# Editing a minibinder against chorismate mutase

The target, chorismate mutase from Zooshikella: MSEMEEICNVINQRLLLVLDVALYKIHNNQPIEDIQQEKRILVHSKYVAYKRGVNEETLANFFNMLMVAAKLVQYRYFAQNLIHQHMVDSQQVKDLNGNVRPELNKLGQKLICLIQQKLEKSGPFTETEWNQFIQMISNDCLFDSEKRYLFESLKQIRLSE

The starting binder, 81 residues long: SKDIADDFQAIVDGGEKLADKLDESHVNKLRQIIDVLDGMSKLIIMLGSDDPELARRQLARAQALKKRAEALLEIAARKAS

The binder's first two helices cover a largely hydrophobic stretch of target helix bearing Val68, Leu72, Tyr75, Phe78, Ala79, Leu82 and Ile83. The target's Asn29, Glu33 and Tyr149 offer polar contacts nearby. Every structure and binding outcome here is computed, and nothing was measured. Each mutant is made from the best design so far and compared with it.

## I33E + K42Q

The binder's Ile33 rests against target Leu82, and its Lys42 forms a salt bridge with target Glu33. Is this mutant predicted to gain or lose affinity?

Prediction: It loses a great deal.

No reliable bound arrangement emerges, so there are no new contacts to read. Placing a charge beside a leucine and removing a salt bridge could each be costly, and their effects cannot be separated.

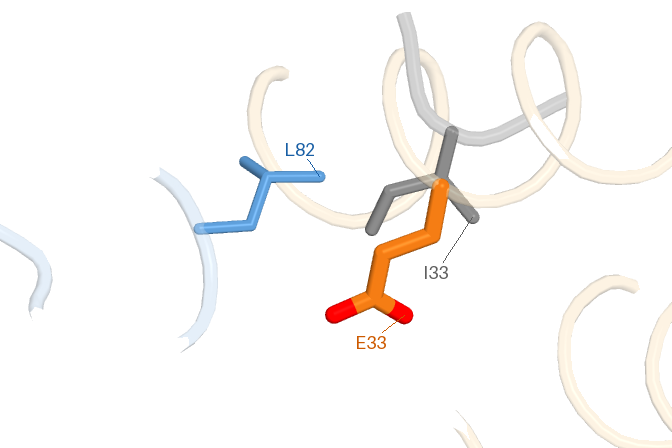
I33E beside target Leu82, with the old side chain in gray, the new one in orange and target residues in blue. Dashes in these pictures mark polar contacts in a single prediction; the discussion ignores those that don't recur across predictions.

## Q32N

The binder's Gln32 lies against target Phe78, and asparagine is one carbon shorter. Is the mutant an improvement in modelled binding?

Prediction: No, it is a step backward.

Asn32 keeps Phe78 and also touches target Leu82. The shorter chain may hold its polar amide less comfortably among these hydrophobic groups, but the contacts alone do not explain the decline.

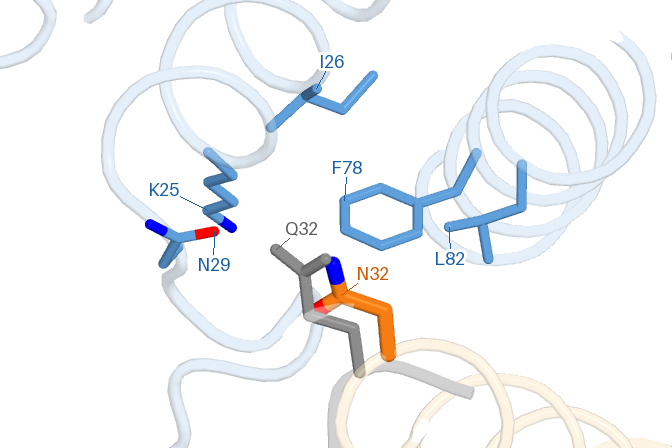
Q32N with target Asn29, Phe78 and Leu82.

## I4V

The binder's Ile4 touches target Tyr75 and Ala79. Valine keeps the branched shape with one carbon fewer. Does this make a weaker binder in the model?

Prediction: No, a stronger one.

Val4 keeps Ala79 and trades Tyr75 for target Arg76. The smaller side chain may let the start of the first helix settle more easily. I4V is carried forward.

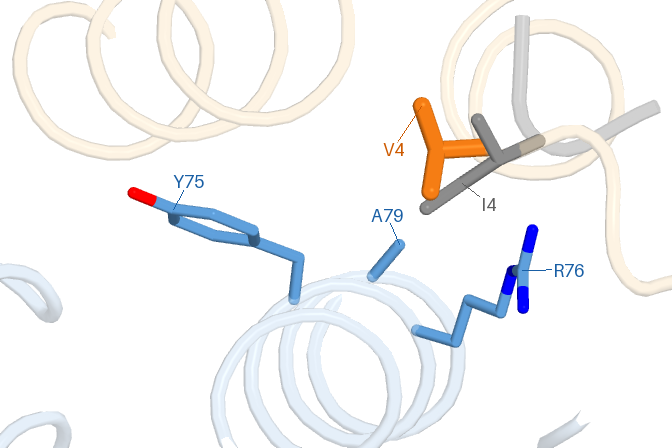
I4V with target Tyr75, Arg76 and Ala79.

## V36R + M40W

The binder's Val36 meets target Tyr75 and Phe78, while its Met40 meets Leu72 and Tyr75. If built, would this mutant be expected to beat the best design so far?

Prediction: Probably not; it would fall far short.

Arg36 keeps both aromatic contacts, reaches target Ile32 and hydrogen-bonds to the backbone of target Gln30. Trp40 only grazes Tyr75, and the binder's Val4 and Phe8 lose target Ala79. Two bulky replacements probably crowd this patch, though neither can be blamed alone.

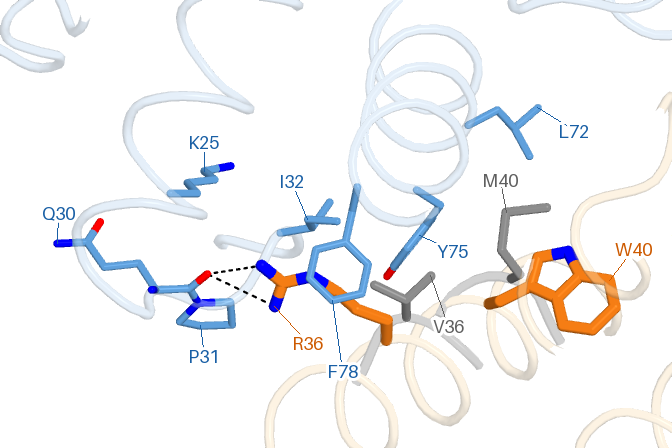
V36R + M40W with target Gln30, Ile32, Leu72, Tyr75 and Phe78.

## L43Y + D50E

The binder's Leu43 sits against target Lys71, Leu72 and Tyr75, and its Asp50 just brushes target Tyr149. Is the mutant predicted to attach better?

Prediction: No, it attaches less well.

Tyr43 touches target Val68, Lys71 and Leu72 and hydrogen-bonds to Lys71, but gives up Tyr75. Glu50 finds no lasting partner. The backbone hydrogen bond to Tyr149 passes from the binder's Leu47 to its Met46, suggesting that the end of this helix is reseated less favorably.

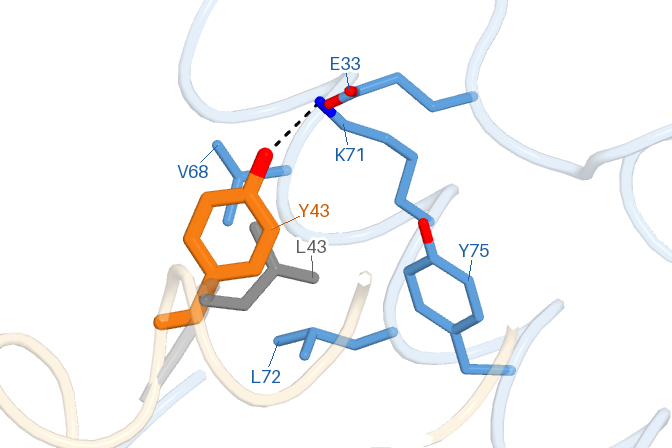
L43Y with target Val68, Lys71, Leu72 and Tyr75.

## K2E + M46A

The binder's Lys2 touches target Phe143 and makes a backbone hydrogen bond with target Arg76. Its Met46 leans on target Val68. Would these edits be worth keeping for predicted binding?

Prediction: No, binding declines sharply.

Glu2 keeps Phe143 but loses the hydrogen bond, and Ala46 no longer holds any target contact. The binder's Val4, Asp7 and Ile11 each lose a contact too. Loosening both ends of the interface may explain the drop, with each edit's share unknown.

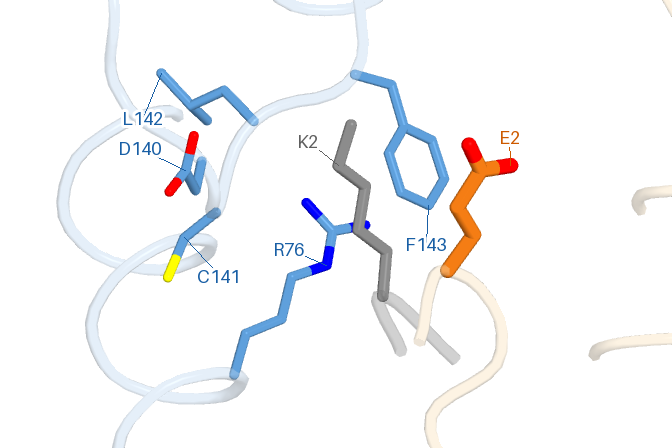
K2E with target Arg76, Asp140 and Phe143.

## G15F

The binder's Gly15, in the first helix, has no regular contact with the target. Does phenylalanine here raise or lower the computed affinity?

Prediction: It raises it.

Phe15 makes no lasting target contact either. Elsewhere, the binder's Lys29 gains hydrogen bonds to target Asn29 and the backbone of target Ile26, while several first-helix contacts change. Glycine is a poor helix former, so replacing it may steady the binder. G15F is carried forward.

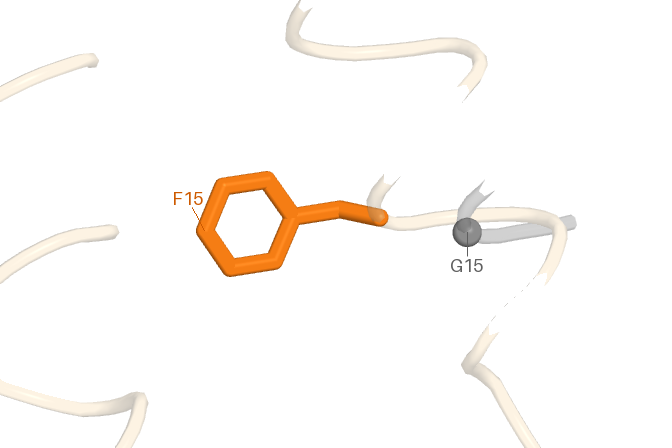
G15F, with no target residue near enough to draw.

## M40K

The binder's Met40 lies against target Tyr75. Lysine is similarly long and flexible, but charged. Is the mutant predicted to improve on the best design so far?

Prediction: No, it is a long step backward.

Lys40 has no stable target contact, the binder shifts, and its Val4, Phe8 and Ile11 lose contacts. This hydrophobic patch probably cannot repay the cost of burying a charge. Together with the tryptophan mutant, this suggests that position 40 needs a nonpolar side chain of moderate size.

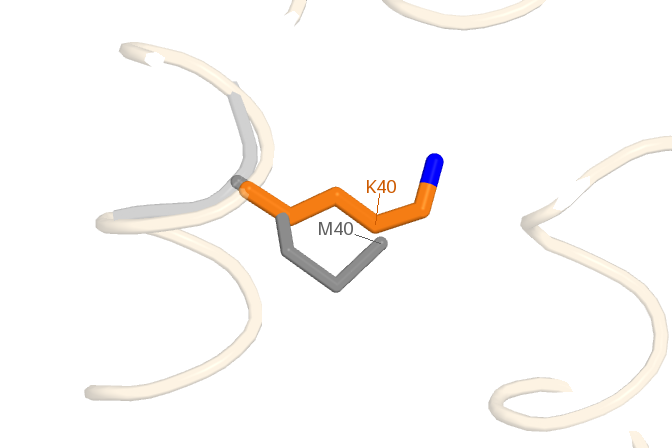
M40K, with the old binder overlaid on the new pose and no target residue near enough to draw.

## N28D + A64V

The binder's Asn28 touches target Asn29, while its Ala64, in the third helix, has no target partner. Do these edits weaken predicted binding?

Prediction: Yes, it is weaker.

Asp28 still touches Asn29, Val64 stays out of contact, and the binder's Leu43 gains target Lys71. None of this explains the loss. The added charge or valine's poorer fit to a helix might be responsible.

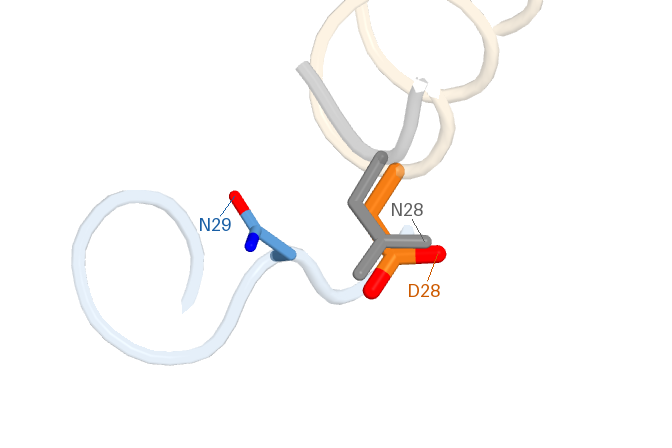
N28D beside target Asn29.

## L54N

The binder's Leu54, also in the third helix, makes no sustained target contact. With a polar asparagine there, would the mutant be expected to beat the best design so far?

Prediction: Probably not; they would be about even.

Asn54 also stays off the target, which probably explains the tolerance. Leu54 is retained.

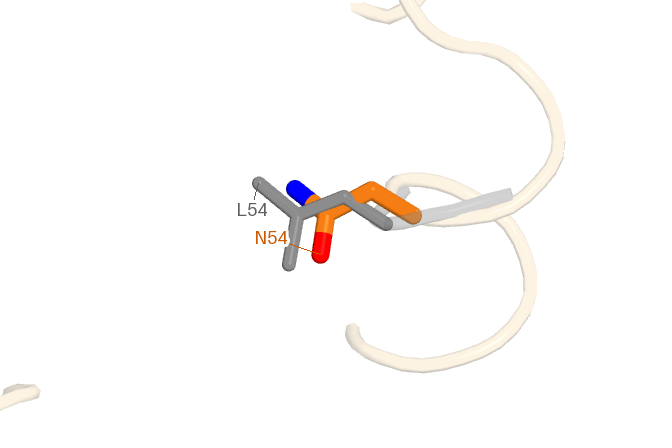
L54N, with no target residue close by.

## M46F

The binder's Met46 touches target Val68. Phenylalanine is also hydrophobic, but broader and more rigid. Does the mutant attach better in the model?

Prediction: No, about as before.

Phe46 keeps Val68 and adds target Met65. This edge of the site seems to have room for a ring without rewarding the extra contact. Met46 stays.

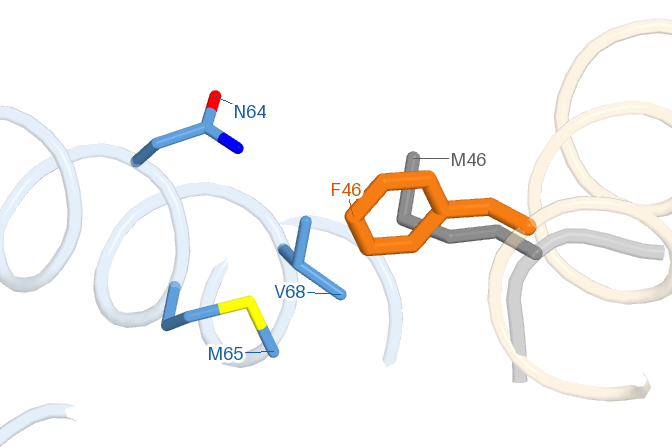
M46F with target Asn64, Met65 and Val68.

## D50E

In the best design so far, the binder's loop residue Asp50 hydrogen-bonds to target Tyr149. Is this edit, now made alone, worth adopting for predicted binding?

Prediction: Not especially; binding barely changes.

Glu50 only skims Tyr149, so the hydrogen bond appears dispensable, perhaps because water competes for it. This points to tyrosine as the likelier cost in L43Y + D50E, although that mutant lacked Phe15. Asp50 stays.

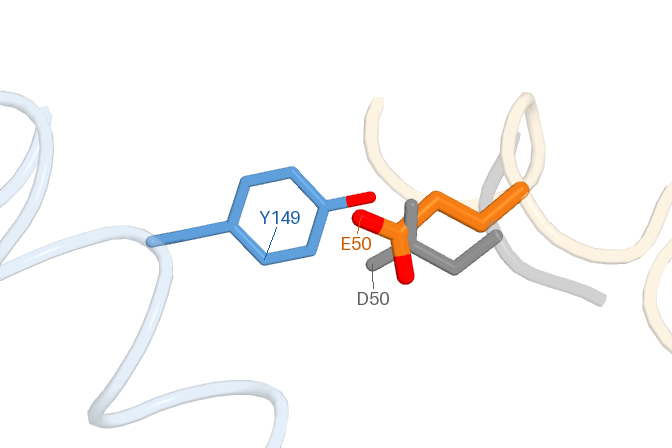
D50E beside target Tyr149.

## L30A + I45T

The binder's Leu30 and Ile45 both lie in the second helix, and neither holds a target contact. Both replacements are smaller and less hydrophobic. Is the mutant predicted to gain or lose affinity?

Prediction: It gains affinity.

Neither new residue engages the target, yet the binder shifts. Its Asp7 forms a salt bridge with target Arg76 and touches target Phe143, and its Val4 moves from Arg76 to target Glu146. Binder Asp7 leaves target Ile83, and binder Phe8 leaves target Phe78. Altered packing within the binder may permit this new seating. Neither edit can be credited alone, and both are carried forward.

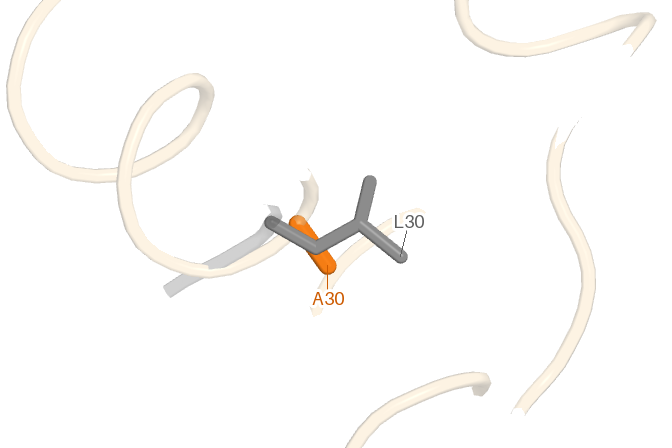
L30A, with no target residue within drawing range.

## L47A

The binder's Leu47 nestles against target Val68 and Tyr149, and its backbone hydrogen-bonds to Tyr149. Is the alanine mutant an improvement in computed binding?

Prediction: No, it is a major setback.

Ala47 keeps the hydrogen bond and the Tyr149 contact but loses Val68. The binder shifts, and its distant Asp7 loses the salt bridge with target Arg76. Leucine's bulk probably anchors the whole arrangement in a way the backbone bond cannot.

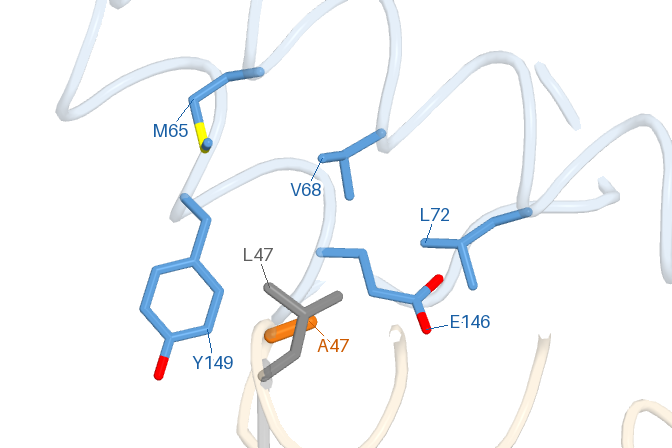
L47A with target Val68, Leu72, Glu146 and Tyr149.

## A10S

The binder's Ala10 makes only glancing contact with target Ile83. Does adding a hydroxyl make a weaker binder in the model?

Prediction: No, binding is essentially unchanged.

Ser10 touches Ile83 just as lightly. At the rim of the interface, its hydroxyl can probably stay in water. Ala10 is retained.

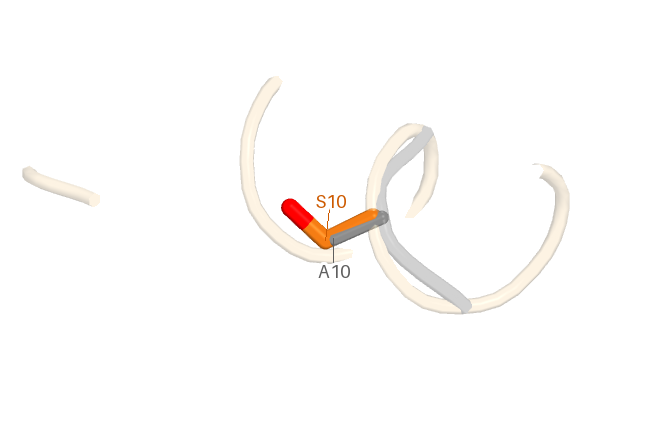
A10S, with no target residue near enough to be shown.

## F15M

In the binder's shifted position, its Phe15 now lies against target Ala79, Leu82 and Ile83. Would methionine there be expected to beat the best design so far?

Prediction: Probably not; the two would be roughly level.

Met15 keeps all three contacts, with some rearrangement along the second helix. This patch seems to need hydrophobic bulk more than an aromatic ring. Phe15 stays.

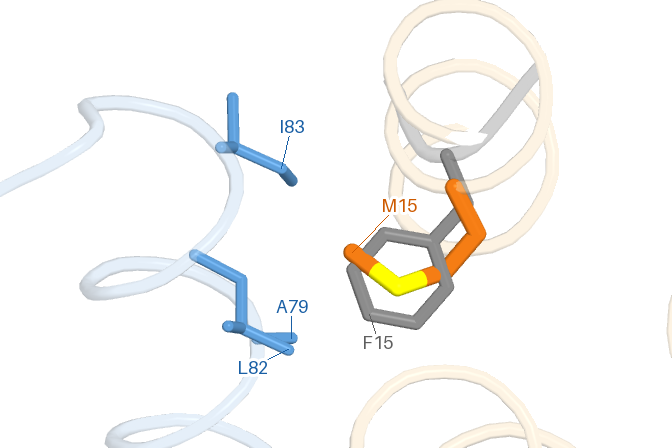
F15M with target Ala79, Leu82 and Ile83.

## L18I

The binder's Leu18 touches target Leu82. Isoleucine has the same atoms but branches closer to the backbone. Is the mutant predicted to attach better?

Prediction: No, it attaches less well.

Ile18 loses hold of Leu82, and the binder's Met40 loses target Arg76. Leucine's more distant branching probably supplies the reach needed here, and it also suits a helix better.

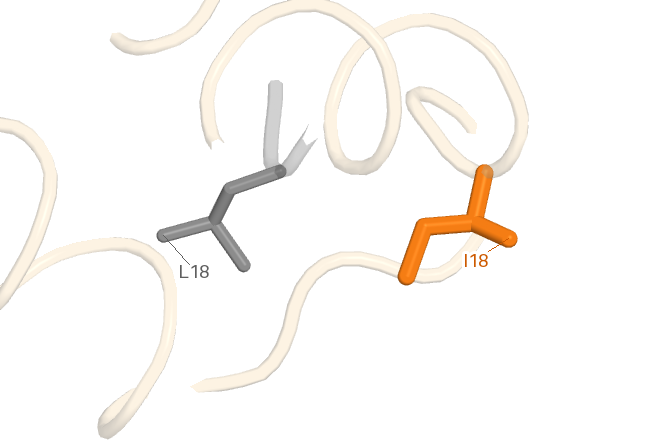
L18I, with the old binder overlaid on the new pose and no target residue near enough to draw.

## The resulting design

The best design overall carries I4V + G15F + L30A + I45T. It is predicted to bind far better than the starting binder, through a confidently modelled interface.

Its sequence: SKDVADDFQAIVDGFEKLADKLDESHVNKARQIIDVLDGMSKLITMLGSDDPELARRQLARAQALKKRAEALLEIAARKAS

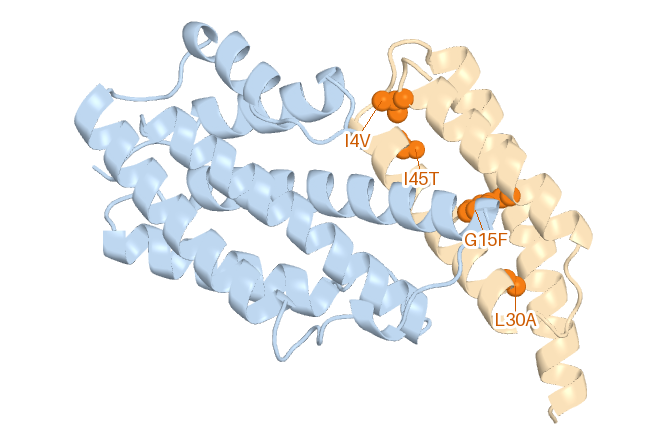
The final complex, with the target pale blue, the binder pale orange and the side chains that differ from the start as orange spheres.

## What this target wants

The predictions favor a well-fitted hydrophobic strip. On the binder's second helix, Val36, Met40 and Leu43 surround target Tyr75, and Leu47 spans target Val68 and Tyr149. The evidence is most direct for keeping methionine at 40 and leucine at 47.

On the first helix, they favor valine over isoleucine at 4, a large nonpolar residue such as phenylalanine or methionine at 15, and leucine at 18. Together with binder Ile11, positions 15 and 18 cover target Ala79, Leu82 and Ile83.

Polar contacts border this strip. Binder Asp7 pairs with target Arg76 and binder Lys42 with target Glu33, though neither bridge is tested alone. Binder Gln32, preferred to asparagine, hydrogen-bonds to target Asn29. Binder positions 10, 46, 50 and 54 tolerate the single replacements tried, and the paired Ala30 and Thr45 appear to help indirectly.

The predictions argue against charge or excess bulk around Tyr75, trimming the Leu47 anchor, and giving up hydrophobic fit for an extra hydrogen bond.